The target was a carrier domain-containing protein from Cyanophyceae, the cyanobacteria. Its binding site was a largely helical surface with aromatic and charged side chains, bordered by an acidic loop.

Target sequence: MTQLFEDNKSSEQSEQFTALKISTWLVSYMSDLLEIEPDEVDVETTFARFGLDSSAAVILTGDLGTWLGKEIEPTVMYDYPTIAKLAEYVAEES

Starting nanobody (VHH) sequence: EVQLLESGGGEVQPGGSLRLSCAASGFPIDIAIESWYRQAPGKQREWVSYIQPDGSTKYAESVKGRFTISRDNAKNTLYLQMSSLRAEDTAVYYCAKLFMGSIDPENEENVRVWGQGTLVTVKP

Predicted structure:
């Protein structure tokens, strides 16, 4: 009985990365990078306001791409400059 | 709060087996490198094994073939299955989460969060 708590996704989509899972990954990444608690990472704050420079953006998108199994251009962070927006974009691209 | 809690330690005879568990909270277990370390009495803490987000694993030479690291993403739990245990495996075993993006997973300076440890004693 799988009931449970897979209300909004099929098992095929559970192998796809949801916006929530990508957002959680990004929150954990920023928490480690900034050495703050995950609950202090506001998903609506821009990467620029967190102080993320372009070399850190390249590293972040490289690490994210490795986790997702696909390449992510660092320039997407300028088009989608918050965790919430980037997570939604990346989830739709999968 | 990012936390790790080990369990499953105890006394075992040489050649015996134990499975250690590490319950993670505050982050999904499959997004960071997770590792096991151990510290024998009077010795420095040493790396034992790690598992990467993609599931690939590595083991210290002293435990290769006897220990298996694994995880259950649904339970958000890391495991260390230990078999063919020897007296020299007696130690406090620690679960560890590394900083995201760490490039040297065997270096304990890359550990973000430590568990409190669980004692394994191998006795005749």
């Amino acid at each position: 009985m799988t009931q449970l708590f897979e209300d909004n996704k099929s098992s095929e989509q559970s192998e796809q990365f949801t916006a929530l899972k990508i957002s959680t990954w990004l929150v954990s990444y920023m928490s480690d990078l900034l050495e703050i608690e995950p609950d202090e990472v506001d998903v609506e704050t821009t990467f620029a306001r967190f102080g993320l420079d372009s070399s850190a953006a390249v590293i972040l998108t490289g690490d994210l791409g490795t986790w997702l199994g696909k390449e992510i251009e660092p320039t997407v962070m300028y088009d989608y400059p918050t965790i919430a927006k980037l997570a939604e974009y990346v989830a739709e691209e999968s | 709060e990012v936390q790790l809690l080990e369990s499953g330690g105890g006394e075992v005879q040489p050649g015996g087996s134990l499975r250690l568990s590490c319950a993670a909270s505050g982050f999904p277990i499959d997004i960071a490198i997770e590792s096991w370390y151990r510290q024998a009495p009077g010795k420095q803490r040493e790396w034992v094994s790690y598992i990467q987000p993609d599931g690939s694993t590595k083991y210290a030479e002293s435990v290769k073939g006897r220990f298996t690291i694994s995880r259950d993403n649904a339970k958000n739990t890391l495991y260390l299955q230990m078999s063919s245990l020897r007296a020299e495996d007696t130690a406090v075993y620690y679960c560890a989460k590394l900083f995201m993006g760490s490039i040297d997973p065997e270096n304990e300076e890359n550990v973000r969060v430590w568990g409190q440890g669980t004692l394994v004693t191998v006795k005749p």

All structures and binding outcomes here were computer predictions, not measurements. Numbering runs sequentially along each chain rather than by an antibody scheme.

Initially, the binder's CDR1 loop met the target's K21, T24, W25 and W67, with binder D30 forming a salt bridge to K21. In CDR2, P53 rested on target W67. CDR3 gathered around target D32, and the binder's N-terminus lay by target E37 and P38. Each mutation was made on the template, meaning the best design so far, and compared with it.

## Design 1: F99Y

F99Y added a hydroxyl to a CDR3 phenylalanine that lay against target D32. Predicted affinity improved, and this design became the template. The tyrosine kept the D32 contact while touching and hydrogen bonding to target E35, which probably explained the gain. Binder V2 also gained a backbone hydrogen bond to target E37, and binder R112 bonded to the backbone of target S31.

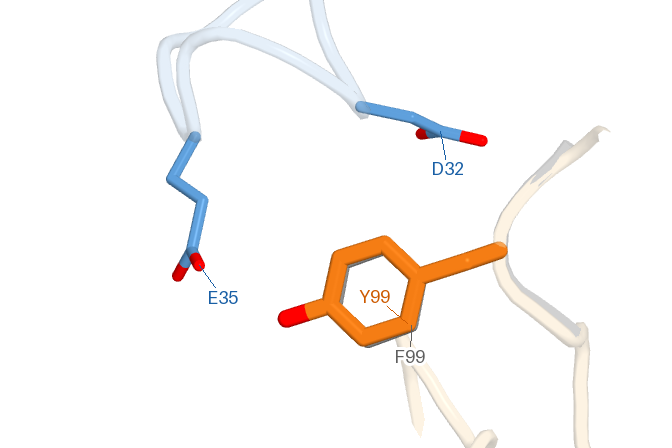
F99Y, with the old side chain in gray, the new one in orange, and target D32 and E35 in blue. These views use one predicted model apiece and draw its polar contacts as dashes; only those that persist from model to model count as bonds in the text.

## Design 2: R112A

R112A shortened a CDR3 arginine that packed and formed a salt bridge with target D32, and hydrogen bonded to the target's S31 side chain and S31 and I36 backbones. The computed verdict was strongly destabilizing for binding, so the template stood. No reliable binding pose emerged, presumably because a methyl group supplies neither charge nor hydrogen bonds.

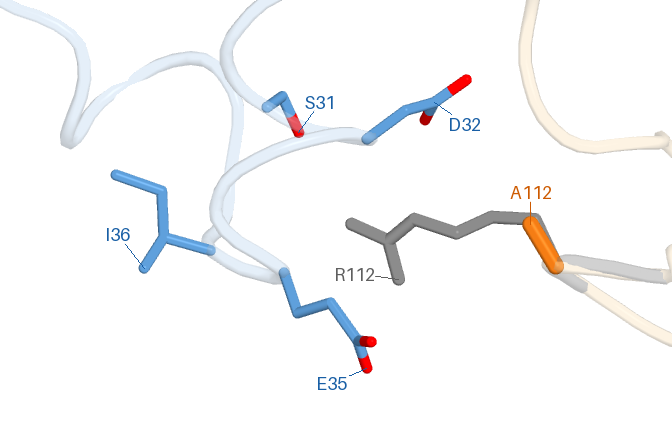
R112A laid onto the template's pose, with target S31, D32, E35 and I36.

## Design 3: I31V

I31V trimmed one carbon from a CDR1 isoleucine resting against target W25 and W67. Were it adopted, the target would be expected to be held more weakly, so I31 stayed. Valine still met W25 but lost W67, although binder M100 gained packing against target D32. Isoleucine's extra reach probably covered this aromatic patch better.

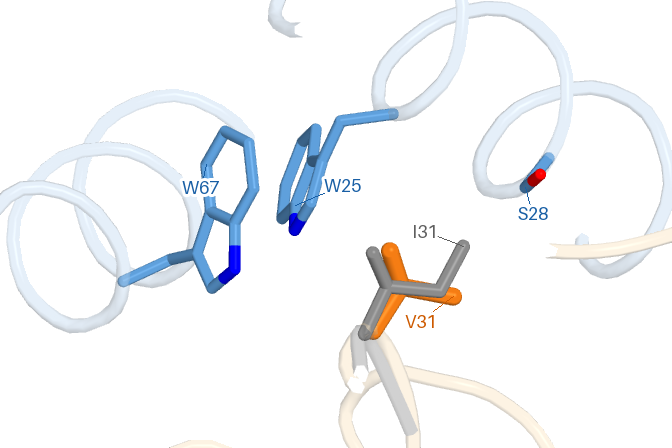
I31V beside target W25, S28 and W67.

## Design 4: I103K

I103K put a positive charge in place of a CDR3 isoleucine with no consistent target contact. Predicted affinity was severely compromised, and the template was kept. The variant could not be placed on the target with confidence. The contacts did not explain why lysine was so costly on this template.

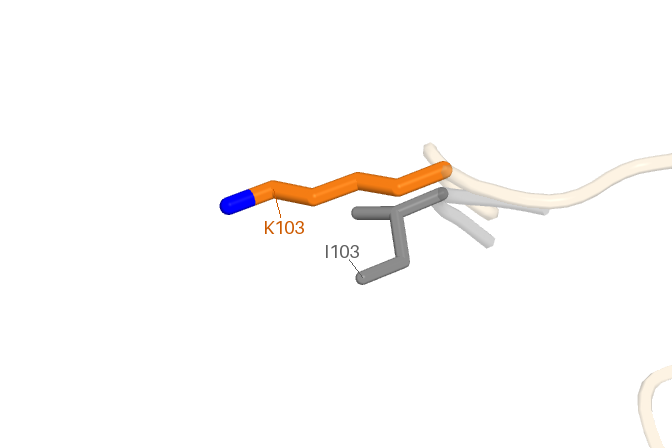
I103K laid onto the template's pose, with no target residue near enough to draw.

## Design 5: P28I

P28I replaced a CDR1 proline that sat against target T24. The change was modelled as destabilizing for binding and was set aside. Isoleucine still touched T24, and binder I31, P53 and M100 gained contacts with target T24, W67 and D32, respectively, while binder R112 lost its hydrogen bonds to target S31. Proline restricts the backbone, so its hold on the loop's shape may have mattered more than the added packing.

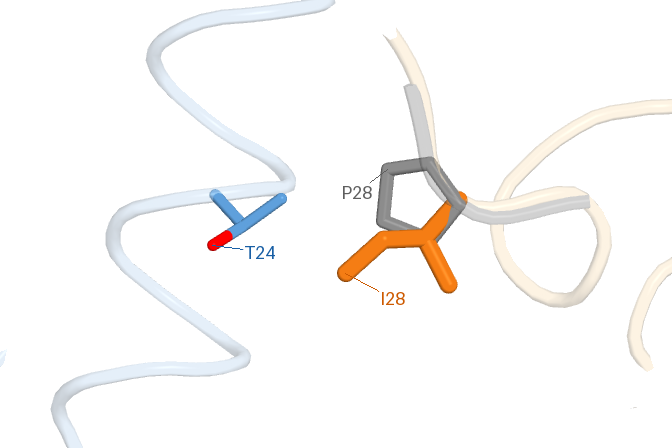
P28I beside target T24, with the template laid onto the new pose.

## Design 6: Y99N

Y99N put a small amide in place of the CDR3 tyrosine that lay across target D32 and E35 and hydrogen bonded to E35. With this mutation, the target was predicted to be held far more weakly, so Y99 remained. No dependable complex formed. Asparagine can donate hydrogen bonds, but it probably lacked the ring's reach and packing surface.

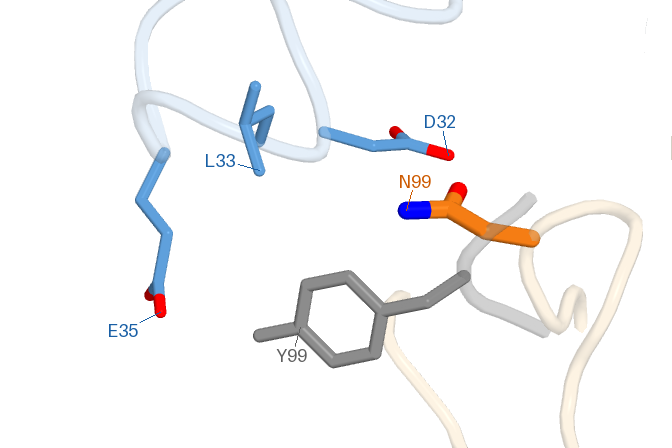
Y99N laid onto the template's pose, with target D32, L33 and E35.

## Design 7: R112S

R112S substituted serine for the CDR3 arginine that engaged target S31, D32 and I36. Computed affinity fell sharply, and the template was unchanged. The binder's placement was uncertain. A short, neutral side chain apparently could not stand in for a long, charged one, even with a hydroxyl to offer.

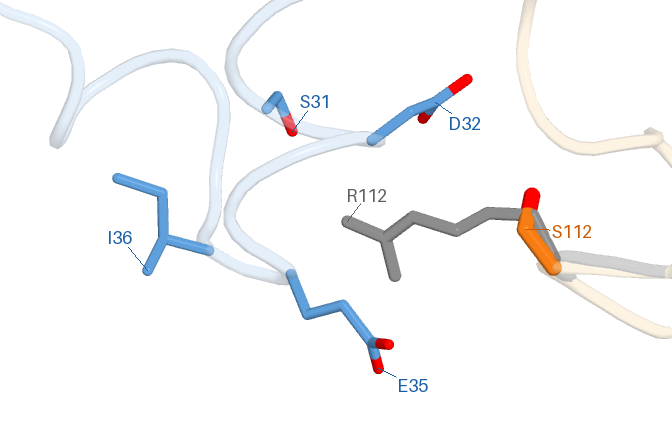
R112S laid onto the template's pose, with target S31, D32, E35 and I36.

## Design 8: G26I

G26I added a branched side chain to a CDR1 glycine that only grazed target P38. The predicted effect on binding was destabilizing, so glycine was retained. Isoleucine settled against P38 and binder Q3 hydrogen bonded to target E37, but binder V2 lost its contacts with both. The new bulk seemed to displace a useful framework interaction.

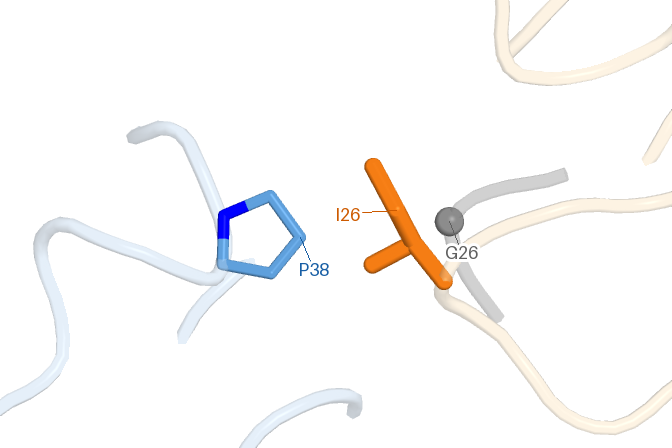
G26I beside target P38.

## Design 9: Y99H

Y99H exchanged the CDR3 tyrosine on target D32 and E35 for a smaller, more polar ring. Had it been adopted, the modelled hold on the target would have been far weaker, so the template stood. There was no trustworthy pose to inspect. Aromatic character alone seemed insufficient, suggesting that the larger, less polar ring shared by phenylalanine and tyrosine mattered.

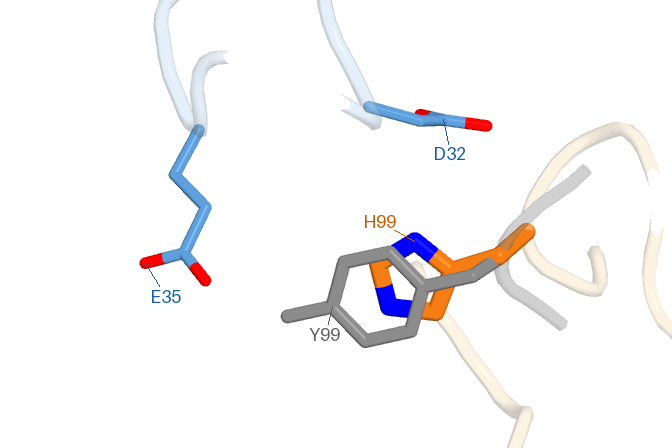
Y99H beside target D32 and E35.

## Design 10: I31N

I31N introduced a polar amide where the CDR1 isoleucine met target W25 and W67. Expected affinity was badly compromised, and the mutation was dropped. No convincing binding arrangement was found. Burying an amide against tryptophan rings costs hydrogen bonds to water, which may explain why asparagine fared worse than the nonpolar valine.

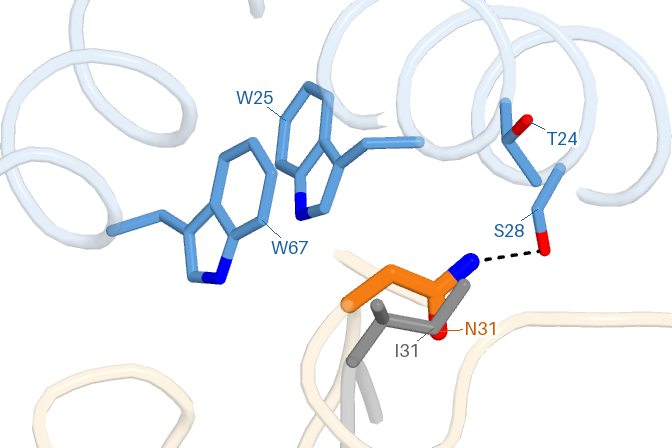
I31N beside target T24, W25, S28 and W67.

## Design 11: Y99S

Y99S kept a hydroxyl but removed the CDR3 ring that lay on target D32 and E35. The computed verdict was heavily destabilizing for binding, and tyrosine stayed. The pose was unresolved. Tyrosine's hydroxyl was probably useful because the ring carried it out to E35, a distance serine was unlikely to span.

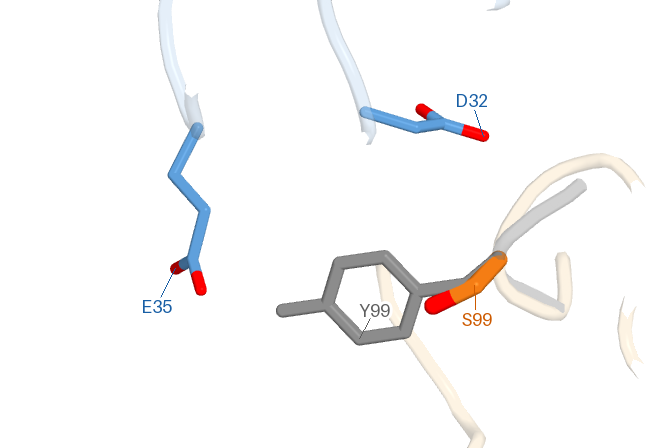
Y99S laid onto the template's pose, with target D32 and E35.

## Design 12: M100G

M100G removed the side chain of a CDR3 methionine that nestled among target W25, S28 and Y29 while its backbone hydrogen bonded to target D32. With glycine there, the target was predicted to be held much more weakly, so M100 was kept. The variant had no well-defined pose. Glycine likely left a largely nonpolar surface uncovered and loosened the loop.

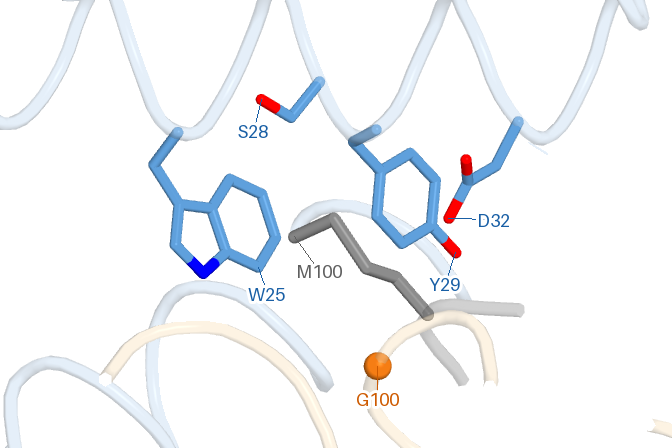
M100G laid onto the template's pose, with target W25, S28, Y29 and D32.

## Design 13: R112K

R112K preserved the charge of the CDR3 arginine that paired with target D32 and hydrogen bonded to target S31 and I36. Predicted affinity was greatly reduced, and arginine remained. Lysine kept the packing and salt bridge with D32 but made none of those hydrogen bonds. Binder Y99 also lost hold of target E35, though binder P53 and M100 gained contacts with target W67 and D32, respectively. Charge alone appeared inadequate, probably because arginine's broad guanidinium group could bridge partners that lysine's amine could not.

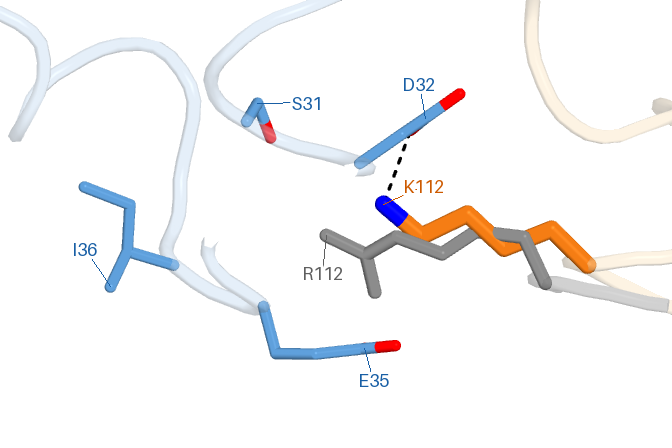
R112K beside target S31, D32, E35 and I36.

## Design 14: G101I

G101I enlarged a CDR3 glycine that just brushed target D63. The change was computed to destabilize binding and was not carried forward. Isoleucine made new contacts with target Y29 and L33, which did not account for the decline. The loop may have relied on a backbone shape that glycine adopts more easily.

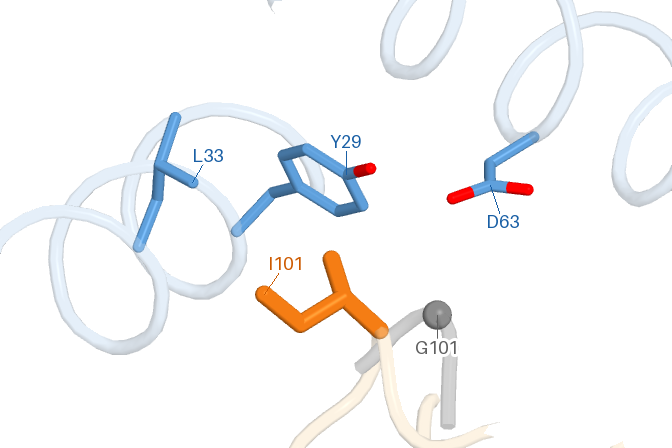
G101I beside target Y29, L33 and D63.

## Design 15: R112E

R112E reversed the charge of the CDR3 residue that held target S31, D32 and I36. Were it adopted, the predicted grip on the target would be far weaker, so the template was kept. The binder took a different pose, with its glutamate against the like-charged target D53 and hydrogen bonded to the side chain and backbone of target S54. Losing arginine's bonds, together with repulsion from D32, probably disfavored the original arrangement.

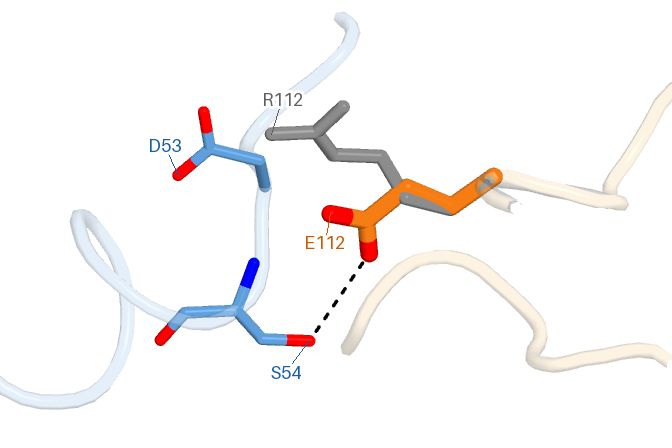
R112E beside target D53 and S54, with the template laid onto the new pose.

## Design 16: P28T

P28T placed a small polar residue where the CDR1 proline touched target T24. Modelled affinity dropped steeply, and proline stayed. No credible pose resulted. Like isoleucine, threonine lacks proline's backbone constraint, and its smaller nonpolar surface may have compensated even less.

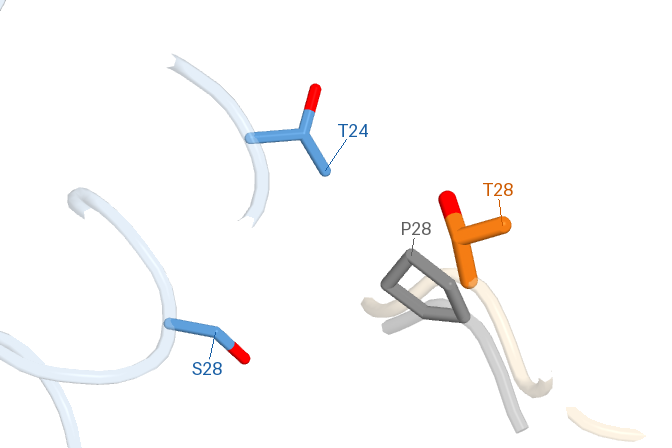
P28T beside target T24 and S28.

## Design 17: E34M

E34M swapped a CDR1 glutamate with no lasting target contact for an uncharged methionine. The predicted verdict was stabilizing for binding, and the template now carried F99Y and E34M. Methionine made no regular target contact either. Binder M100 gained packing against target D32, while binder R112 lost its hydrogen bonds to target S31, suggesting that those bonds were dispensable. The benefit was probably indirect, through better support for the loops or less negative charge near an acidic target.

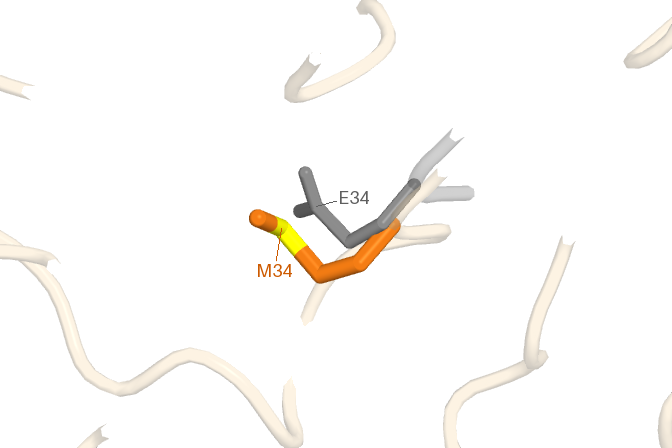
E34M, with no target residue near enough to draw.

## Design 18: I103K

I103K was made again, now on the template containing M34, where the CDR3 isoleucine still lacked a steady target contact. With it adopted, the target was predicted to be held more tightly, and this design became the template. Lysine formed a salt bridge with target D63, a likely source of the gain, and binder I31 picked up target T24. Only E34M distinguished this design from design 4. Perhaps binder E34 had diverted the lysine or altered the loop's position, though the contacts did not establish a mechanism.

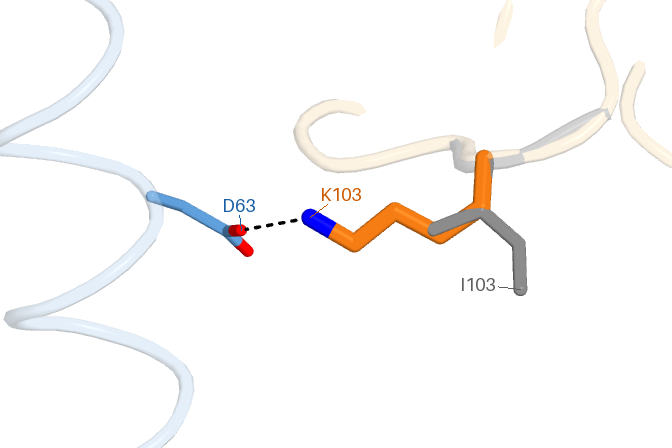
I103K beside target D63, with the previous template laid onto the new pose.

## What this target wants from a binder

Design 18 was the best overall. It combined F99Y, E34M and I103K, had a confidently modelled interface, and was predicted to bind far better than the start.

Final sequence: EVQLLESGGGEVQPGGSLRLSCAASGFPIDIAIMSWYRQAPGKQREWVSYIQPDGSTKYAESVKGRFTISRDNAKNTLYLQMSSLRAEDTAVYYCAKLYMGSKDPENEENVRVWGQGTLVTVKP

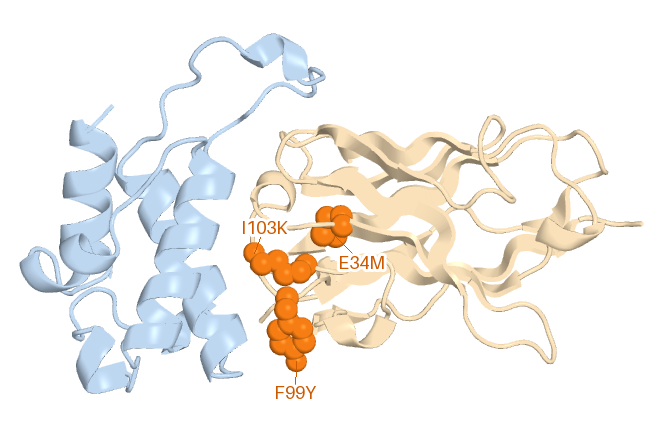
The final complex, with the target in pale blue, the binder in pale orange, and the side chains changed by E34M, F99Y and I103K as orange spheres.

The predictions favored a CDR3 that met the target's acidic residues with well-placed charges and hydrogen bond donors. That meant arginine at binder position 112 for target D32 and the I36 backbone, tyrosine at 99 for target D32 and E35, and lysine at 103 for target D63, provided binder position 34 held methionine. Salt bridges from binder K97 to target D32 and from binder D30 to target K21 were also present, though neither was tested by mutation.

On the target's aromatic patch, the predictions favored nonpolar side chains with enough reach, namely binder I31 and M100. They also preferred proline at binder position 28 and glycine at 26 and 101, where isoleucine added contacts yet weakened predicted binding. They argued against replacing binder R112 even with lysine, putting smaller polar residues at 99, shortening 31 or making it polar, stripping the side chain from 100, and combining K103 with E34.